A tryptophan sits on a strand of the bleomycin resistance protein from Roseivirga, with a phenylalanine and a tyrosine nearby. This aromatic patch is where our binder, a nanobody, is modelled to land.

Target: MTNAKTFSHCSPIFPVPDVQETIDWYVANLGFQVDFKWEEPATYAVMSRDEIKIHFSQRDDDFTPSAVHTALYIFTYDVDNVFEEFKAKGIVTKGPETYDYGMRDFDLTDLNGFRLTFGQSVNH

Starting nanobody: QVQLQESGGGLVQAGGSLRLSCAASGIEGIVLLMAWYRQTPGKQRERIAIIFIAGNTFYVDSVKGRFTISRDDAKNTMYLQMNSLIPEDTAVYYCNLVTDDDDDFSEFWGRGTQVTVSS

Here is the predicted structure of the unmutated complex.
């Protein structure tokens, strides 16, 4: 049996005002690990948790991402446990809600203003 | 085999301009960043300009407004336009790039090109 898949994975790239500060925050609060970093203090980083990989690059301008739009949606196997982990870190305030489209999710805003949403399918 | 070929260095009068080029060949993987560093004798190498895969750039304060980094992705070539040069810009300038080949991260450096700014 032949599988004709041609896309394998993706790695979003977030330009940020301070890469080293972003590394520290993601390690401490979201449990990411550093897979690669360039320079000290870092100006580029590759970070991961489980199958999720994110790149960060140093930006020089005054740009703030919109907190209204989700920058990254992360599917999780257990959204309630993920929420409790982040609640213990003090980085979430509104718990997961279940919506008509069959997802239970919550969001948070990282130190740079990027909105991350974590969700689990609950109708299947 | 990755090769970095720098060009455009030389002697220039203060207030003048130079354009440095760095042509890269033999790259495997994606280029996460390309950068220019410079070094004067007795000092640590300083990253002065960097351009990242997404196209954003970052400069040290001493060159902001005078130097511009750019790239031509079709040619794997990076440029540094250097305007309003001052004697303090005298240094060996190094081309650098970093690659990611499916989590196999590598760094490469050019041999350097001398820039001398006379008063």
């Amino acid at each position: 049996m032949t599988n004709a898949k041609t896309f394998s994975h993706c790695s979003p790239i977030f330009p940020v005002p301070d890469v080293q500060e972003t590394i520290d925050w993601y390690v401490a609060n979201l449990g990411f690990q550093v897979d690669f970093k360039w320079e000290e203090p870092a100006t580029y980083a590759v970070m991961s948790r489980d199958e999720i990989k994110i790149h960060f690059s140093q930006r020089d301008d005054d740009f703030t991402p919109s907190a209204v739009h989700t920058a990254l949606y992360i599917f999780t196997y257990d959204v309630d446990n993920v929420f409790e982990e982040f609640k213990a870190k003090g980085i979430v305030t509104k718990g997961p809600e279940t919506y008509d489209y069959g997802m239970r999710d919550f969001d948070l805003t990282d130190l740079n203003g990027f909105r991350l949403t974590f969700g689990q399918s609950v109708n299947h | 085999q990755v090769q970095l070929q720098e060009s455009g260095g030389g002697l220039v009068q203060a207030g003048g301009s130079l354009r440095l080029s760095c042509a890269a060949s033999g790259i495997e993987g994606i280029v996460l960043l390309m950068a220019w560093y410079r070094q004067t004798p007795g000092k640590q190498r300083e990253r002065i300009a960097i351009i990242f895969i997404a196209g954003n750039t970052f400069y040290v304060d001493s060159v902001k407004g005078r130097f511009t980094i750019s790239r031509d992705d079709a040619k794997n070539t990076m440029y540094l336009q250097m305007n309003s040069l001052i004697p303090e810009d005298t240094a060996v300038y190094y081309c650098n790039l970093v690659t990611d080949d499916d989590d196999d991260f590598s760094e490469f450096w050019g041999r350097g090109t001398q820039v001398t700014v006379s008063s």

Every structure and binding effect here is a computed estimate that would need checking in the lab. Residues are numbered sequentially along each chain, with no antibody numbering scheme.

At the start, the binder's L32, L33, V98 and F105 lie against the target's aromatic F36, W38 and Y44. The binder's CDR2 loop reaches toward the target's Q58 and D60, while its R47 and D103 form salt bridges with the target's E39 and K53. Each candidate is built from, and compared with, the best design so far, which we call the reference.

Would I53L in CDR2 help or hurt the interaction with the target? Neither, really, by prediction. The isoleucine rests against the target's Y44, whereas leucine only grazes the target's I13. The binder's Y59 gains a backbone hydrogen bond to the target's D60, which may offset the loss. I53 stays.

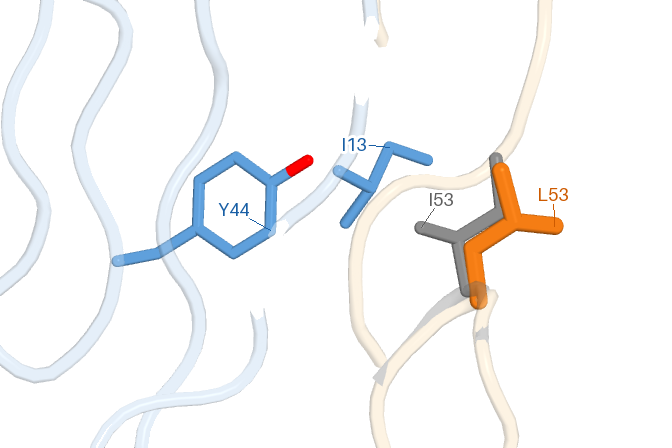
I53L beside the target's I13 and Y44, with the old side chain in gray, the new one in orange and target residues in blue. Throughout, dashed lines are the polar contacts of just the one model drawn; some don't hold up in repeat predictions, and the text doesn't count them.

Does the A54L variant, also in CDR2, bind more tightly than the reference? Yes, it is predicted to. Alanine makes no steady contact, but leucine reaches the target's I13, P15 and S57, probably covering a largely nonpolar patch that a methyl group leaves open. Other contacts shift too: the binder's D102 gains a hydrogen bond to the target's H9, while its Y37 loses one to the target's W38. This candidate becomes the reference.

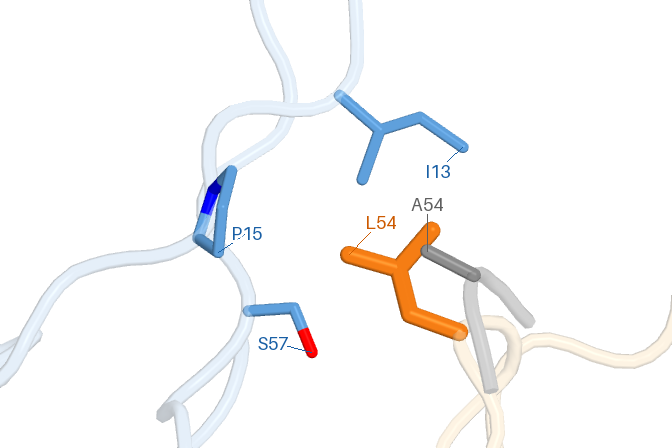
A54L with the target's I13, P15 and S57.

Does N56S in CDR2 improve complementarity at the interface? Yes, modelled binding improves. Both side chains hydrogen-bond to the backbone of the target's Q58 and touch its D60, but serine also meets its R59. The shorter residue may let the two loops settle closer while keeping the bond. S56 is carried forward.

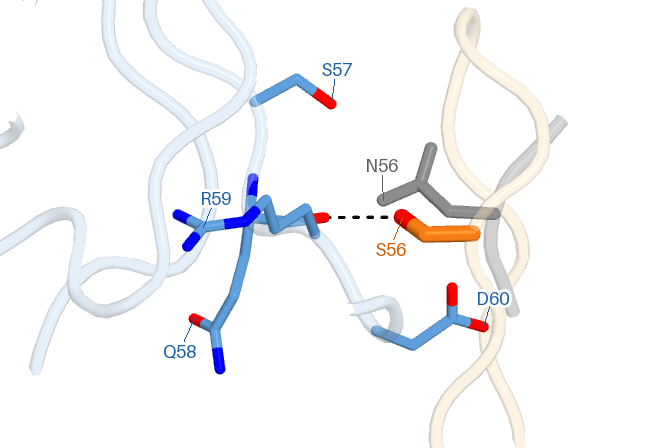
N56S with the target's S57, Q58, R59 and D60.

How does E28I in CDR1 change affinity for the target? It probably leaves it unchanged, according to the prediction. Neither residue makes steady contact with the target, so the new hydrophobic side chain apparently has nothing to work with. The reference keeps E28.

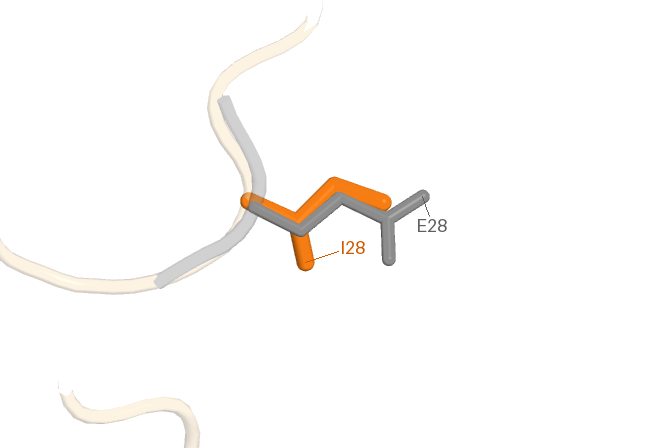
E28I, with no target residue close enough to be drawn.

If you tried L33K, I50Q, N96S and F105L together, what would you anticipate? The prediction is a steep decline, and the binder can no longer be placed reliably. In the reference, L33 in CDR1 and N96 in CDR3 lie against the target's W38, I50 in CDR2 brushes its W38 and E39, and F105 in CDR3 covers its D35, F36 and V46. Adding charge and shrinking side chains around the aromatic patch could be costly, but no single substitution can be blamed. All are dropped.

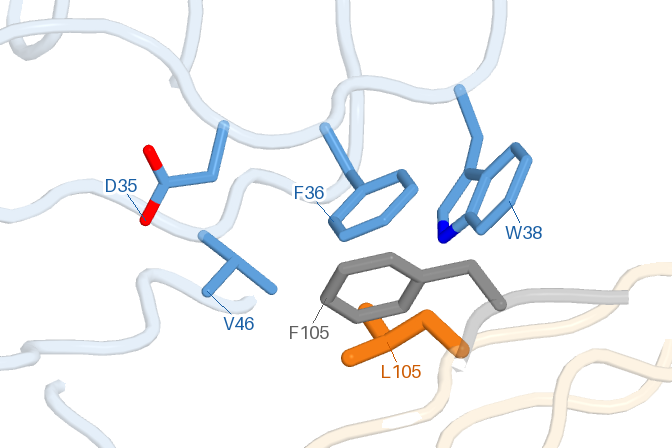
F105L with the target's D35, F36, W38 and V46.

Would L32E in CDR1 help or hurt? It is predicted to hurt badly. Leucine nestles against the target's F36 and Y44, while the glutamate variant has no dependable binding position. Burying a carboxylate against those rings would mean stripping away its water with little in return, a likely cause. L32 stays.

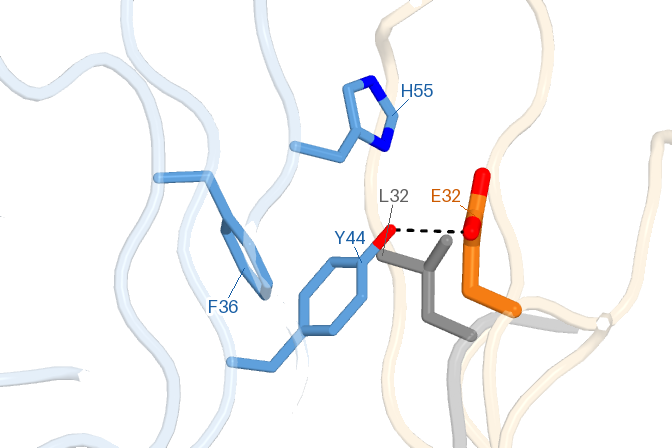
L32E with the target's F36, Y44 and H55.

Does the F105V variant bind more tightly than the reference? No, its computed binding is weaker. Phenylalanine spans the target's D35, F36 and V46, but valine reaches only F36. The binder's L32 also loses touch with that residue, and its D102 loses the bond to the target's H9. Valine seems too short for this surface, so the reference stands.

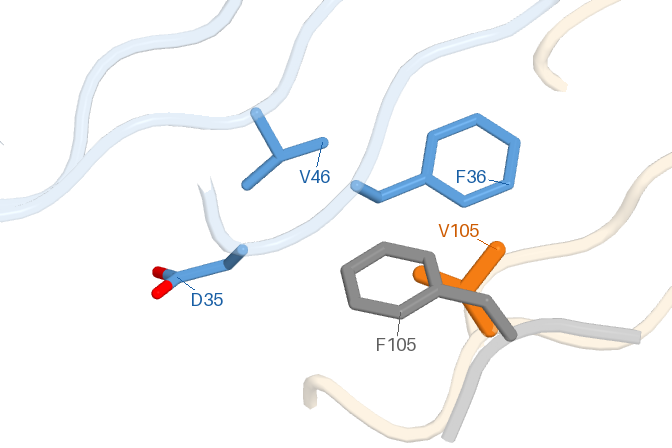
F105V with the target's D35, F36 and V46.

Does L33Y improve complementarity? No, predicted binding worsens sharply. Leucine sits against the target's W38, and with tyrosine no trustworthy arrangement emerges. The polar hydroxyl at the tip of the ring may be hard to accommodate, though there are no new contacts to confirm this. L33 is kept.

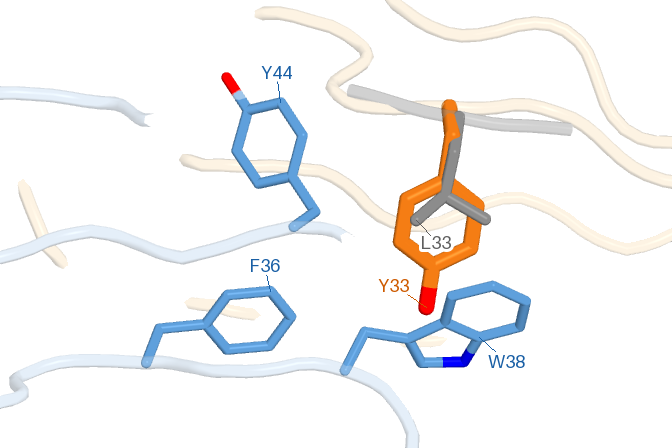
L33Y with the target's F36, W38 and Y44.

How does D102E in CDR3 change affinity? Predicted affinity stays about the same. Aspartate hydrogen-bonds to the target's H9, and the longer glutamate finds no steady partner. That bond apparently contributes little, and D102 remains.

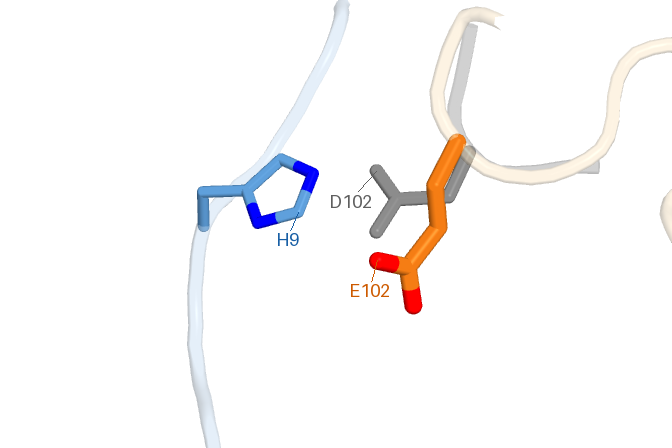
D102E with the target's H9.

What would you expect from D103I, next along CDR3? Essentially no change in computed binding. Aspartate touches the target's K53 and forms a salt bridge with it, while isoleucine makes no lasting contact. Salt bridges often gain little over the same charges surrounded by water, which may be the case here. The reference keeps D103.

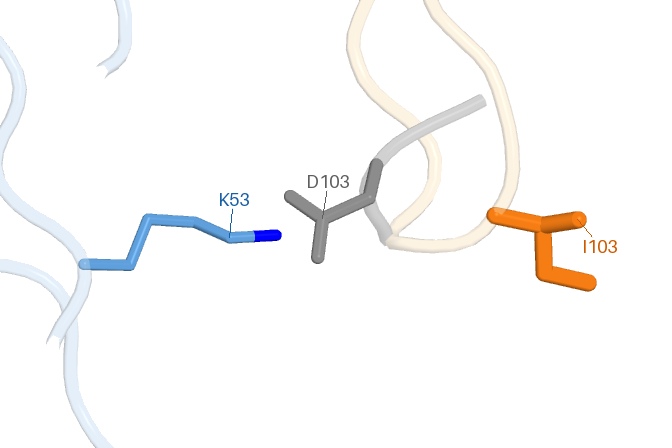
D103I with the target's K53.

Would F52Y, F58L, T99E and F105Y together help or hurt? They are predicted to help. In CDR2, Y52 keeps the phenylalanine's contacts with the target's T43 and Y44, and adds a contact with Q58 and a hydrogen bond to T43. The binder's L58 lies against the target's T43 and Q58, where F58 met Q58, R59 and D60.

In CDR3, position 99 has no steady contact before or after, Y105 holds the target's F36 and V46 but lets go of D35, and D102 loses its bond to the target's H9. The new hydrogen bond is a plausible contributor, but the gain belongs to the set as a whole, which becomes the reference.

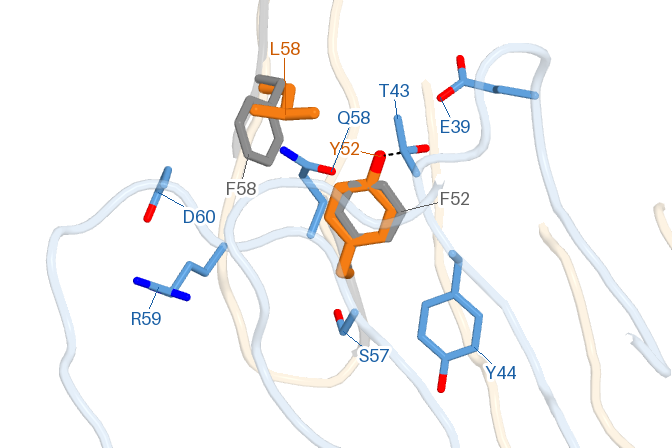
F52Y and F58L with the target's E39, T43, Y44, S57, Q58, R59 and D60.

Does a variant with L32F, L33I, I53L and Y105W bind more tightly than the reference? No, it is predicted to bind far more weakly, with no reliable placement. The original residues all touch the target's aromatics: L32 meets F36 and Y44, L33 meets W38, I53 meets Y44 as well as I13, and Y105 meets F36 as well as V46. The replacements remain hydrophobic, so shape or crowding may be the trouble. I53L alone was neutral in an earlier design, but the cause cannot be pinned down. None is kept.

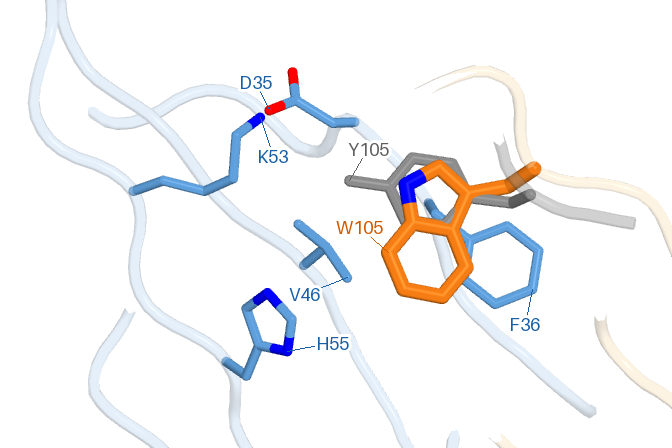
Y105W with the target's D35, F36, V46, K53 and H55.

Does L33F improve complementarity? No, modelled binding is about unchanged. Phenylalanine keeps leucine's contact with the target's W38 and extends to F36 and Y44, without apparent benefit. Since a ring fits here, tyrosine's hydroxyl looks the likelier cause of the earlier decline, although that candidate had a different reference. L33 stays.

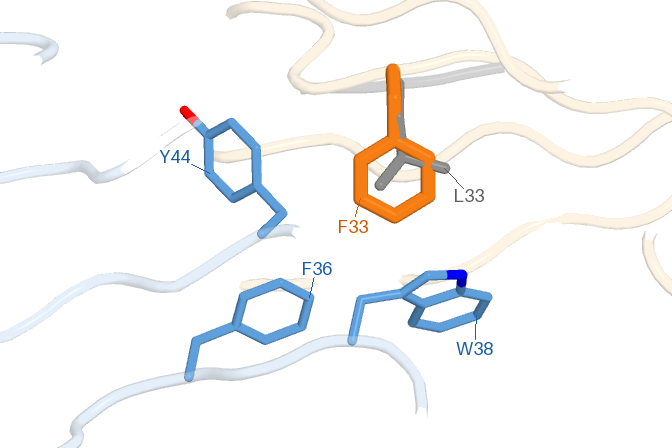
L33F with the target's F36, W38 and Y44.

How does L58Y change affinity? It probably lowers it, the prediction says. Tyrosine keeps the target's Q58 and hydrogen-bonds to the backbone of its R59, but gives up T43. The binder's Y105 regains the target's D35, yet its S56 loses the target's R59 and D60, and its T57 loses a backbone hydrogen bond to D60. The longer side chain may displace its CDR2 neighbours, costing more than it adds. L58 remains.

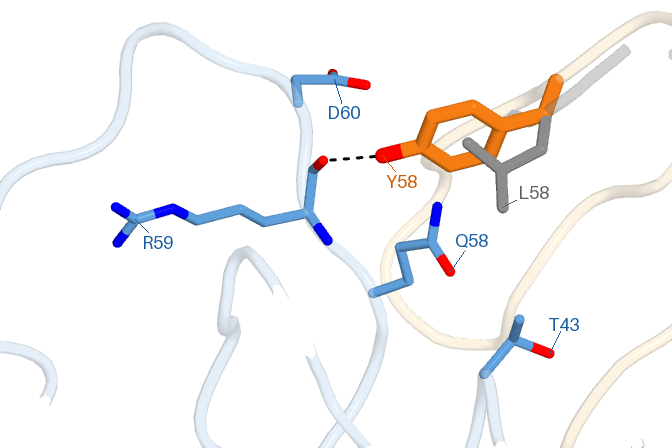
L58Y with the target's T43, Q58, R59 and D60.

If you tried L33D, Y52N, I53Y and L54N together, what would you anticipate? A large predicted decline, with no credible docking position. The substitutions put a charge where the binder met the target's W38, remove the ring that lay on its T43, Y44 and Q58, and add polar groups at two positions that touched its I13. Lost hydrophobic contact is a reasonable explanation, though the individual effects cannot be separated. The candidate is set aside.

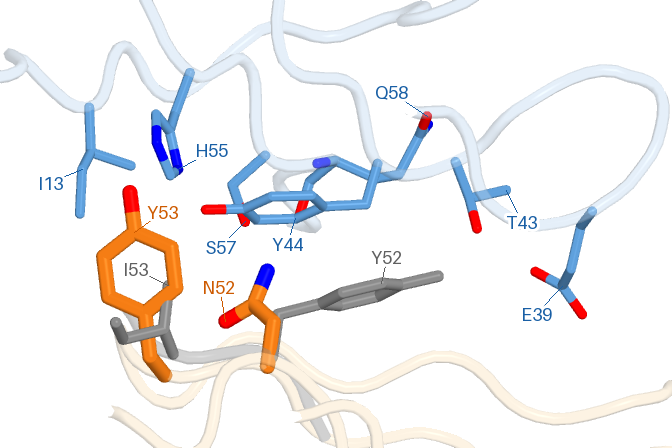
I53Y and Y52N, with the variant laid onto the earlier design's pose, beside the target's I13, E39, T43, Y44, H55, S57 and Q58.

The best design overall carries F52Y, A54L, N56S, F58L, T99E and F105Y. It is predicted to bind far better than the starting nanobody, and its interface is modelled with confidence.

Final nanobody: QVQLQESGGGLVQAGGSLRLSCAASGIEGIVLLMAWYRQTPGKQRERIAIIYILGSTLYVDSVKGRFTISRDDAKNTMYLQMNSLIPEDTAVYYCNLVEDDDDDYSEFWGRGTQVTVSS

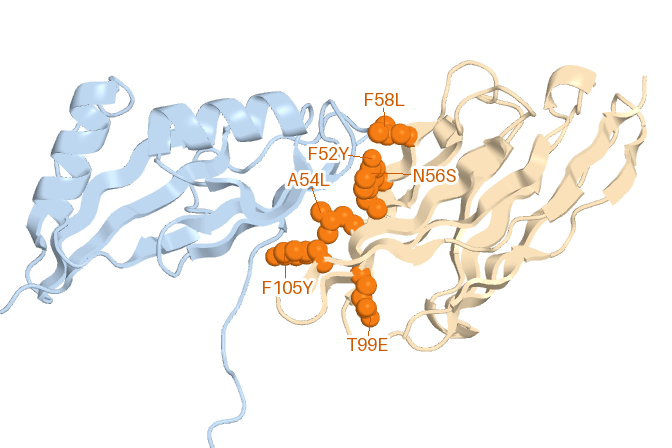
The whole final complex, with the target in pale blue, the binder in pale orange and side chains that differ from the start as orange spheres.

So what does this target want? The predictions favor nonpolar cover for its F36, W38 and Y44: leucine at binder position 32, leucine or phenylalanine at 33, and a phenylalanine or tyrosine ring at 105. The binder's N96, V98 and E107 also rest on the target's W38, though none was changed alone.

In CDR2, the predictions favor leucine at 54 against the target's I13 and P15, an aliphatic neighbour at 53, and a small hydrogen-bonding serine at 56. Tyrosine at 52 and leucine at 58, both meeting the target's T43 and Q58, are supported as part of a set. Binder positions 28, 102 and 103 appear forgiving. The things to avoid are a negative charge at 32, tyrosine at 33 or 58, a side chain as small as valine at 105, and remodelling several contacts with the aromatic patch at once.